# Reshaping a minibinder against a mycobacterial Clp domain

A tyrosine on a loop marked one end of our site, which ran from there to a helix lined with leucine and valine. The target was a Clp protease N-terminal domain-containing protein from Mycobacterium alsense, and the binder had 63 residues. Everything said here about structure and binding came from computational prediction, not experiment.

Target sequence: MVAAPPSPFHRTDTLQLVQALDTLGRSGRAVVMQAHQEAYRYASRYVGTAHLLLALVSDGSSPITTALWSRGAELDVIRRRFERHIRARADQPARVVHLAYSPNAKAVLINAAGRAHATATATAPEHLWWAMSGARRSVAGQLLAGLGQLGYLQRACAGA

Starting design: MNKEERKEFKKMYMEIKKLVDEGKREEGLKLGEKYKKETKFPMAKELLQVVINNFRAENPPND

Backbone model:
């Protein structure tokens, strides 16, 4: 019996990522497109979980998002904490095109697609929030935890 | 993508991946660019760009 060793995480995840992106519904695609725009604003070479978070928080279509706003976790607050974390402002030139995704951002997208599949729906912002709630070690998780909102998010998504 | 488009896309992906896995990364990326240029399906073009980006970007920082 010959079994190939597992591929490196990034290479094995590419097909899963593409399949996940293919399942995005209209609102989910809008969030992902906005996340690329956020990455461009910070001259990032990669779309990360923080860019996905900024995109999710900017989109008011999900009740989870509006609940976070009412708790003080608004876009400007999260953006300010992110900029402090990376020690940069949004005004840096965007010089990189054709952005890849960070490993944690891939995991969020893949896990969101898995959640949407389990409920037989297109991937939407609510599934992205669900996946993000489990991404405790990501920059997005750290930003939410720093605002005292990660526990709330986890509870809100667990009831679903 | 519909079922037939996904099947065709997976074939293109597997050819690219085979080259990359064989250590012929630039050949794989060139094949990806060729398929992206040739396909008539807008979603396939977008997803092939994702494949190219991810195979090109070794060891992206984890956030």
């Amino acid at each position: 019996m010959v079994a190939a060793p597992p591929s490196p995480f990034h290479r094995t995840d590419t097909l899963q990522l593409v399949q996940a992106l293919d399942t995005l519904g209209r609102s989910g695609r809008a969030v992902v497109m906005q996340a690329h725009q956020e990455a461009y604003r910070y001259a990032s070479r990669y779309v990360g979980t923080a860019h996905l978070l900024l995109a999710l928080v900017s989109d008011g279509s999900s009740p989870i998002t509006t609940a976070l706003w009412s708790r003080g976790a608004e876009l400007d607050v999260i953006r300010r904490r992110f900029e402090r974390h990376i020690r940069a402002r949004a005004d840096q030139p965007a010089r990189v095109v054709h952005l890849a995704y960070s490993p944690n951002a891939k995991a969020v997208l893949i896990n969101a697609a898995g959640r949407a599949h389990a409920t037989a729906t297109a991937t939407a912002p609510e599934h992205l929030w669900w996946a993000m709630s489990g991404a405790r070690r990501s920059v997005a998780g750290q930003l939410l935890a720093g605002l005292g909102q990660l526990g709330y998010l986890q509870r809100a998504c667990a009831g679903a | 993508m519909n079922k037939e488009e996904r099947k065709e896309f997976k074939k293109m992906y597997m050819e690219i991946k085979k080259l990359v896995d064989e250590g012929k990364r630039e050949e794989g990326l060139k094949l990806g660019e060729k398929y992206k240029k040739e396909t008539k399906f807008p979603m396939a073009k977008e997803l092939l760009q994702v494949v190219i980006n991810n195979f090109r970007a070794e060891n992206p920082p984890n956030d």

At the start, the binder's first and third helices lay against the target helix bearing Thr14, Leu15, Val18 and Asp22. Its C-terminal tail ran past the target's loop tyrosine, Tyr46. Each trial modified the best design so far and was compared with it.

## The charged rim and the tail

Trial 1 changed Arg6 to Lys in the binder's first helix, and the ranking held steady. Both side chains only grazed the target's Asp22, so one positive charge replaced another in a marginal contact. The starting design stayed.

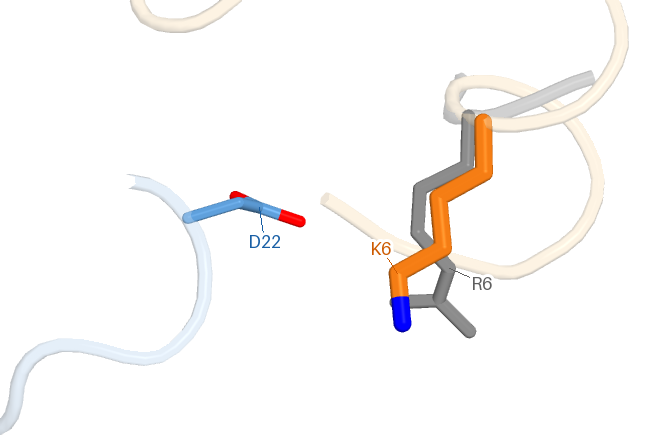
Arg6 to Lys beside the target's Asp22, with the old side chain gray, the new one orange and target residues blue. These views use one predicted model apiece and draw its polar contacts as dashes; the text counts only contacts that most of the models share.

In trial 2, Glu46 to Asp in the binder's third helix ranked worse and was dropped. Glutamate had formed a salt bridge with the target's Arg29, whereas aspartate merely brushed the target's His98. The charge was the same, but a side chain one carbon shorter probably lacked the reach.

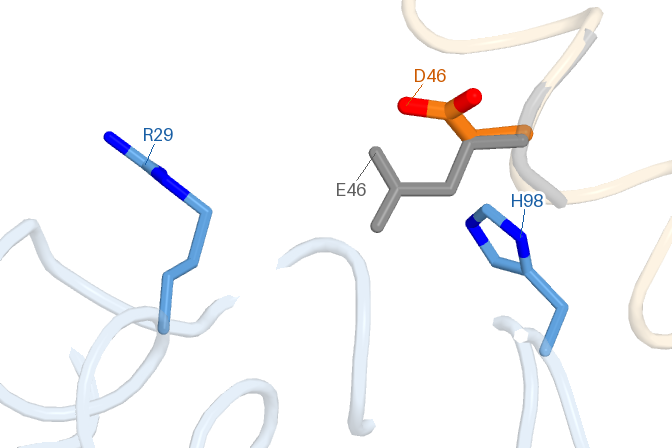
Glu46 to Asp, with the target's Arg29 and His98.

Trial 3 combined Met1 to Tyr, Glu46 to Gln and Asp63 to Trp, and it underperformed badly in silico. The model could no longer place the binder reliably. Previously, Met1 had rested on the target's Asp22, Glu46 had paired with its Arg29, and Asp63 had hydrogen-bonded to its Thr49, Ser102 and Val139. Lost charges or added bulk could have been responsible, and none of the three was kept.

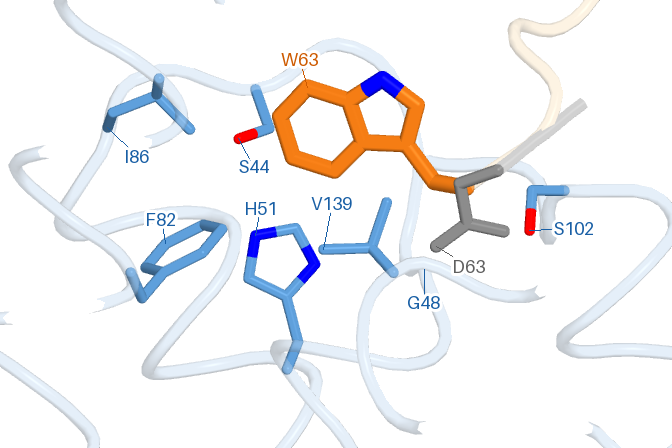
Asp63 to Trp, with target residues including Gly48, Ser102 and Val139.

## The face of the target helix

Trial 4, Leu47 to Met in the binder's third helix, ranked about level and was not adopted. Methionine covered the target's Val18, Leu21 and Asp22 just as leucine had, as might be expected of a similarly sized nonpolar group.

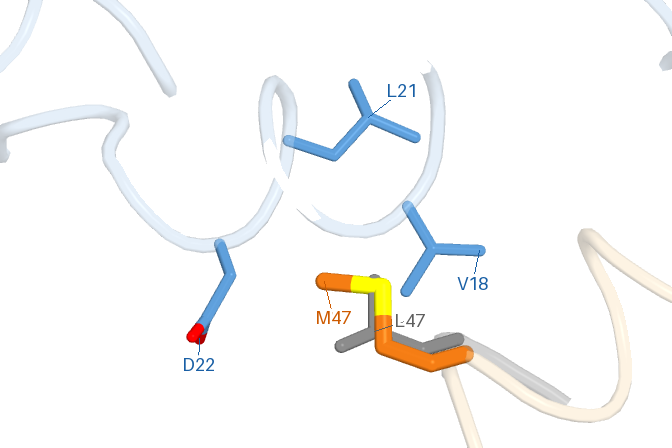
Leu47 to Met against the target's Val18, Leu21 and Asp22.

Trial 5 changed Leu47 to Phe, which outperformed the starting design in silico and became the best design so far. The target partners were still Val18, Leu21 and Asp22, but a broad, rigid ring plausibly covered them more fully. Elsewhere, the binder's Asn54 gained hydrogen bonds to the target's His10 and Thr14, while its Asn53 and Asn62 lost some contacts.

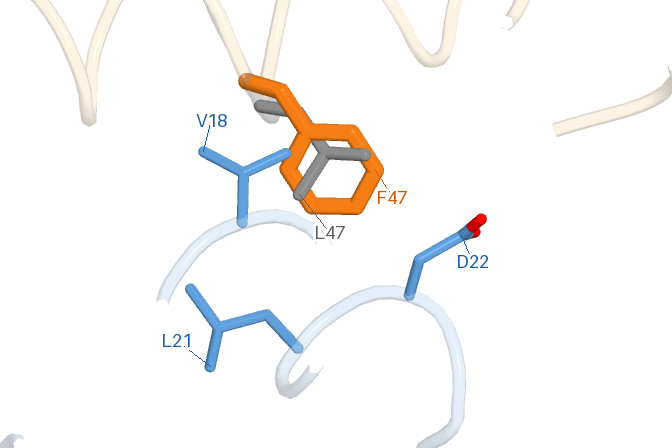
Leu47 to Phe against the target's Val18, Leu21 and Asp22.

## The target's Arg11 and the loops under the tail

With Asp21 to Glu in the binder's first helix, trial 6 made no real difference to the ranking and was set aside. Aspartate had formed a salt bridge with the target's Arg11, and glutamate found no lasting partner. That bridge apparently contributed little.

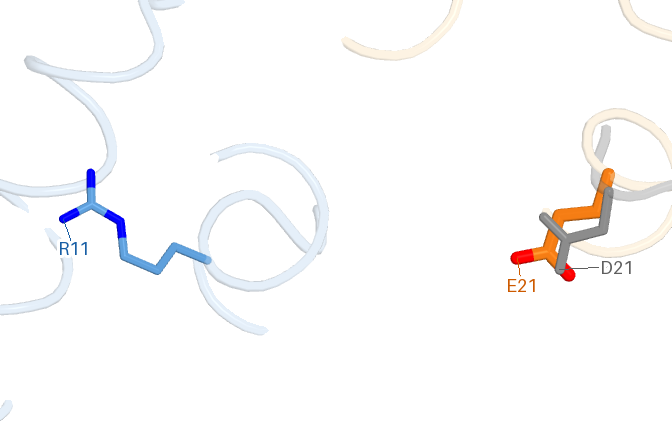
Asp21 to Glu near the target's Arg11.

Trial 7 brought together Lys17 to His, Asp21 to Glu and Pro60 to Ile. It ranked higher, and all three were carried forward. His17 lay against the target's Arg11 as lysine had, and this time Glu21 held the salt bridge to it. In the tail, Ile60 kept proline's contact with the target's Tyr46 but touched Ser102 instead of Pro103.

The backbone of the binder's Glu58 and Asn59 also gained hydrogen bonds to the target's Arg45, and that of Asn62 gained one to Ser102. Removing proline's ring may have let the tail settle better. Glu21 alone had not helped, but the credit could not be assigned to any single substitution.

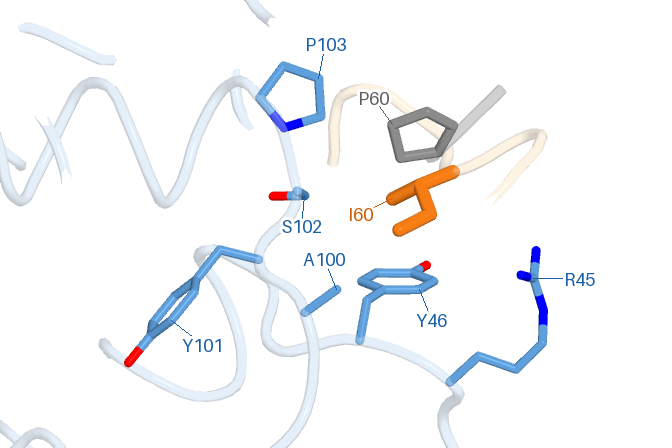
Pro60 to Ile, with target residues including Arg45, Tyr46, Ser102 and Pro103.

Trial 8 changed Asn62 to Leu in the tail, leaving the ranking essentially unchanged. Leucine lay against the target's Pro103 and Asn104 and kept the main-chain hydrogen bonds to Asn104. Such bonds need no particular side chain, which may explain the tolerance. Asparagine stayed.

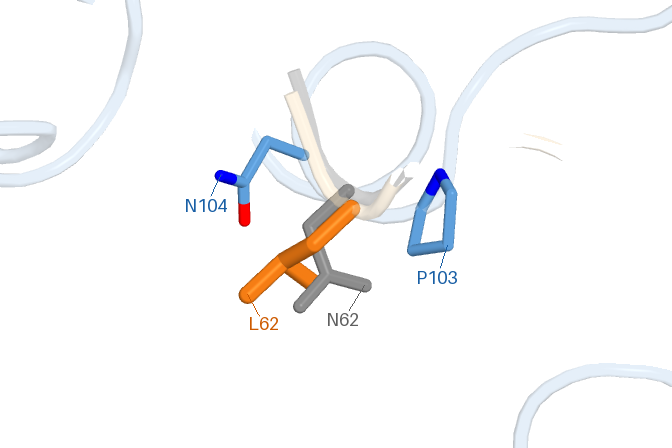
Asn62 to Leu beside the target's Pro103 and Asn104.

## Around the target's Thr14 and Val18

In trial 9, Val51 to Thr in the binder's third helix ranked neither better nor worse and was not kept. The two side chains have nearly the same shape, and both only skimmed the target's Thr14 and Val18. A hydroxyl seemed to cost little at so light a contact.

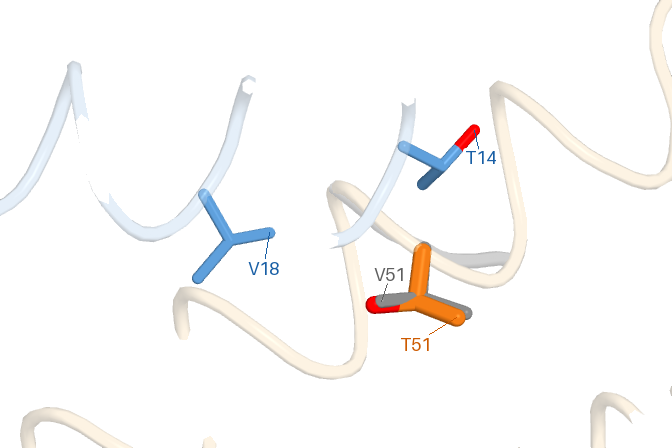
Val51 to Thr near the target's Thr14 and Val18.

Trial 10 made three substitutions, Phe9 to Leu, Tyr13 to Asp and Glu58 to Gln, and ranked far lower. In the binder's first helix, Leu9 lost phenylalanine's contact with the target's Val18. Tyr13 had covered the target's Thr14 and Leu15 and hydrogen-bonded to the backbone of Arg11, whereas aspartate touched only Arg11. Gln58 lost the backbone hydrogen bond to the target's Arg45. Stripping two aromatic rings from a largely nonpolar surface was a likely cause, though the effects could not be separated. All three were discarded.

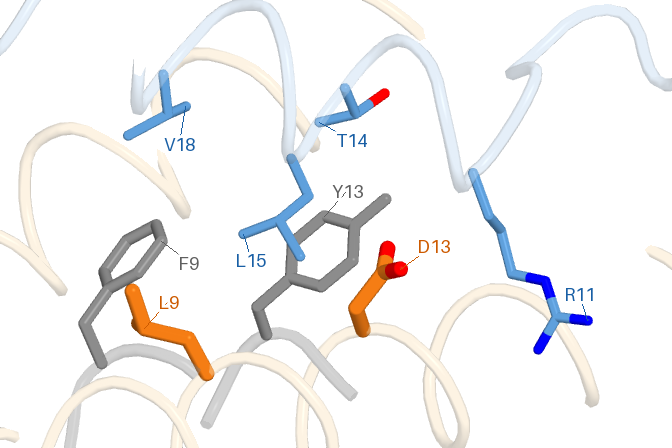
Tyr13 to Asp and Phe9 to Leu, with the target's Arg11, Thr14, Leu15 and Val18.

Phe47 to Met, Asn53 to Tyr and Asn54 to Trp made up trial 11, and the result was much less likely to bind, by the model. No dependable binding arrangement emerged, and the set was rejected. Asn53 had sat lightly against the target's His98, Leu99 and Ala100, and Asn54 against its Thr14. Methionine had been tolerated at position 47 earlier, so crowding by the two large rings was a reasonable suspicion, although Phe47 was lost too.

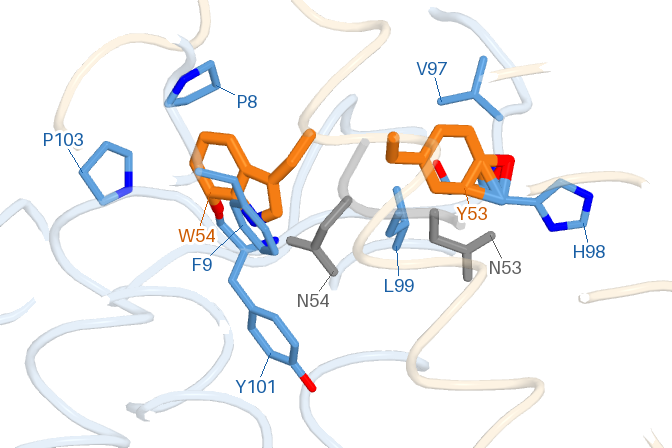
Asn54 to Trp and Asn53 to Tyr, with target residues including His98, Leu99 and Tyr101.

Trial 12 changed only Tyr13 to Lys, and it ranked far worse. Lysine still reached the target's Leu15 but lost both the contact with Thr14 and the hydrogen bond to the backbone of Arg11. A flexible, charged chain was presumably a poor replacement for a flat ring here, which also fitted the result with aspartate. Tyrosine stayed.

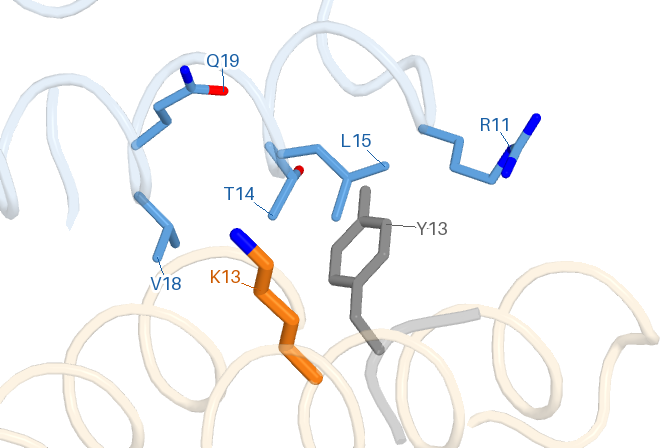
Tyr13 to Lys, with the target's Arg11, Thr14, Leu15, Val18 and Gln19.

After Phe47 to Ala in trial 13, the design was expected to be a weaker binder, so phenylalanine remained. Alanine scarcely reached the target's Val18 and left Leu21 and Asp22 altogether. Together with leucine and methionine, this suggested that the patch rewarded nonpolar bulk.

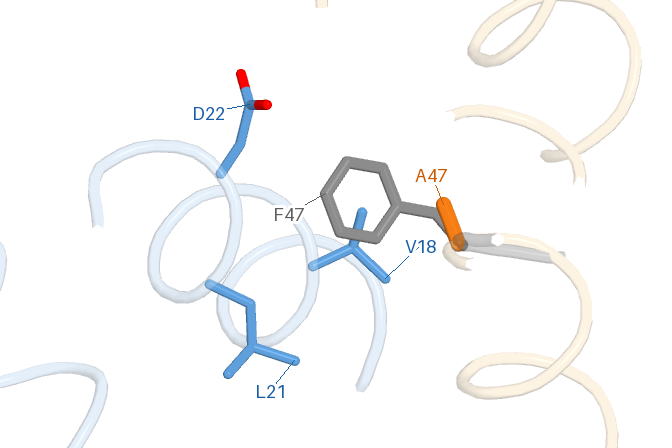
Phe47 to Ala, with the target's Val18, Leu21 and Asp22.

## Between the target helix and its neighboring loop

Trial 14, Asn54 to Glu in the binder's third helix, ranked better and became the best design so far. Asparagine had rested only on the target's Thr14. Glutamate lay against the target's Thr14, Leu17, Ala100 and Lys106, hydrogen-bonded to the backbone of Tyr101 and formed a salt bridge with Lys106. Its extra carbon probably supplied both packing and the reach to bring a negative charge to those polar partners.

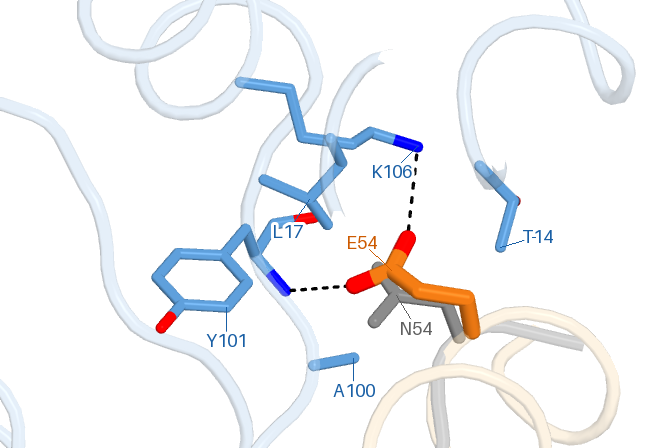
Asn54 to Glu among the target's Thr14, Leu17, Ala100, Tyr101 and Lys106.

Trial 15 combined Tyr13 to Phe, Glu54 to Leu and Asn62 to Glu, and it underperformed in silico. Phe13 still covered the target's Thr14 and Leu15, and Glu62 kept the tail's backbone hydrogen bonds. Leu54 touched the target's Leu17 and Lys106 but could make neither the salt bridge nor the hydrogen bond to Tyr101. That loss was the likeliest explanation, though it was not tested alone. None of the three was retained.

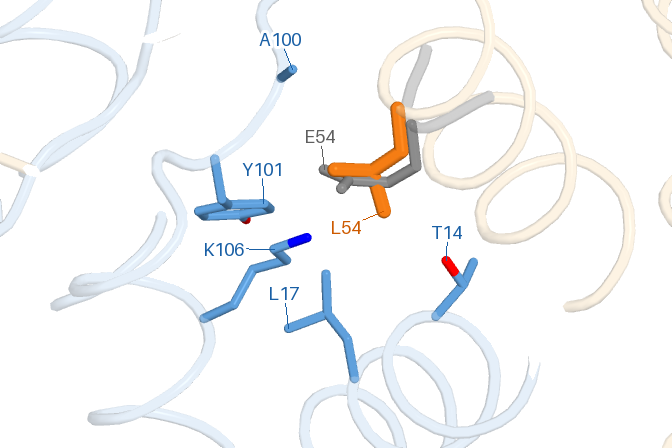
Glu54 to Leu, with the target's Thr14, Leu17, Ala100, Tyr101 and Lys106.

## The rim, the third helix and the tail

Arg6 to Tyr, in trial 16, left the ranking about where it was and was not taken up. By then the binder's arginine formed a salt bridge with the target's Asp22, and tyrosine traded it for a hydrogen bond to Gln19. As with lysine earlier, this position seemed undemanding.

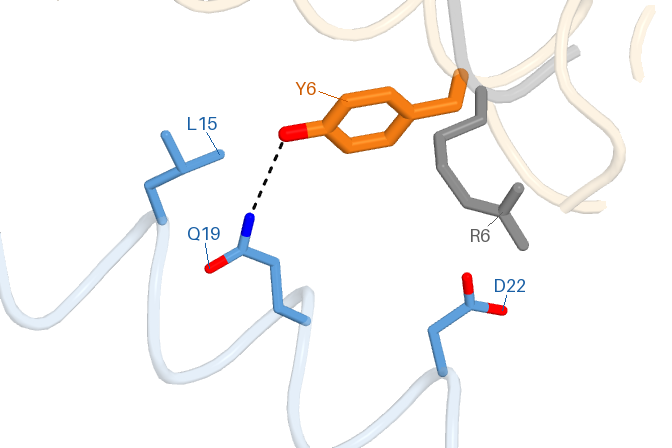
Arg6 to Tyr, with the target's Leu15, Gln19 and Asp22.

Trial 17 introduced Glu8 to Gln, Glu54 to Gln and Ile60 to Pro, ranked lower and was dropped. Position 8 had no regular target contact either way. Gln54 kept much of the packing and the hydrogen bond to the target's Tyr101, but lost the salt bridge to Lys106. Pro60 touched the target's Pro103 instead of Tyr46 and Ser102, and the binder's Asn62 lost its backbone hydrogen bonds. The missing charge, the shifted tail or both could have accounted for the decline.

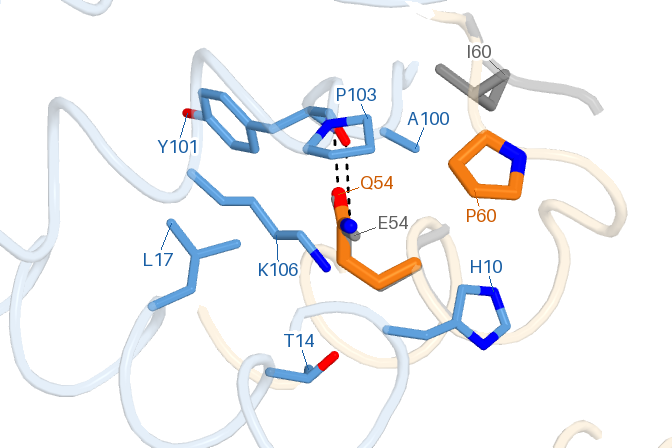
Glu54 to Gln and Ile60 to Pro, with target residues including Tyr101, Pro103 and Lys106.

## The whole interface

The overall best design came from trial 14 and carried Lys17 to His, Asp21 to Glu, Leu47 to Phe, Asn54 to Glu and Pro60 to Ile. It ranked far better than the start, with a confidently predicted interface.

Final design: MNKEERKEFKKMYMEIHKLVEEGKREEGLKLGEKYKKETKFPMAKEFLQVVINEFRAENIPND

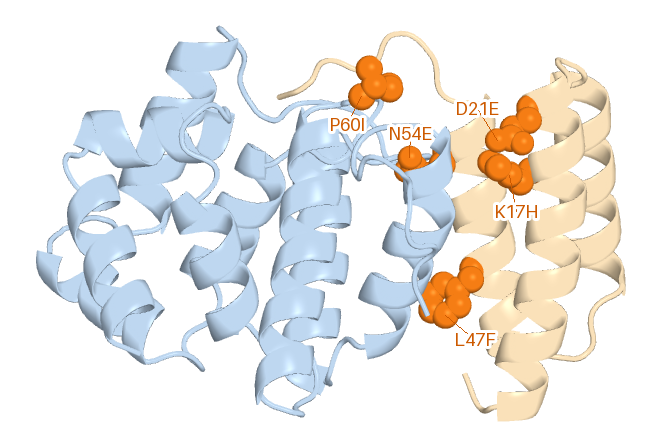
The final complex, with the target pale blue, the binder pale orange and side chains that differ from the start as orange spheres.

For this target, the predictions favored broad coverage of the helix face. That meant an aromatic ring at binder position 47 over the target's Val18, Leu21 and Asp22, and tyrosine at 13 over its Thr14 and Leu15, with the binder's Phe9 and Val50 alongside. At position 54 they favored glutamate, which reached the target's Lys106 and the backbone of Tyr101. With less certainty, they favored isoleucine at 60, in a tail that lay on the target's Tyr46 and hydrogen-bonded through its backbone to Ser102 and Asn104.

Binder positions 6, 21, 51 and 62 tolerated the alternatives tried. The changes to avoid, by the model, were a charged residue at 13, a tiny one at 47 and a shorter acid at 46. Large rings at 53, 54 or 63 and uncharged replacements for Glu54 also looked unfavorable, though they were tested only in combinations.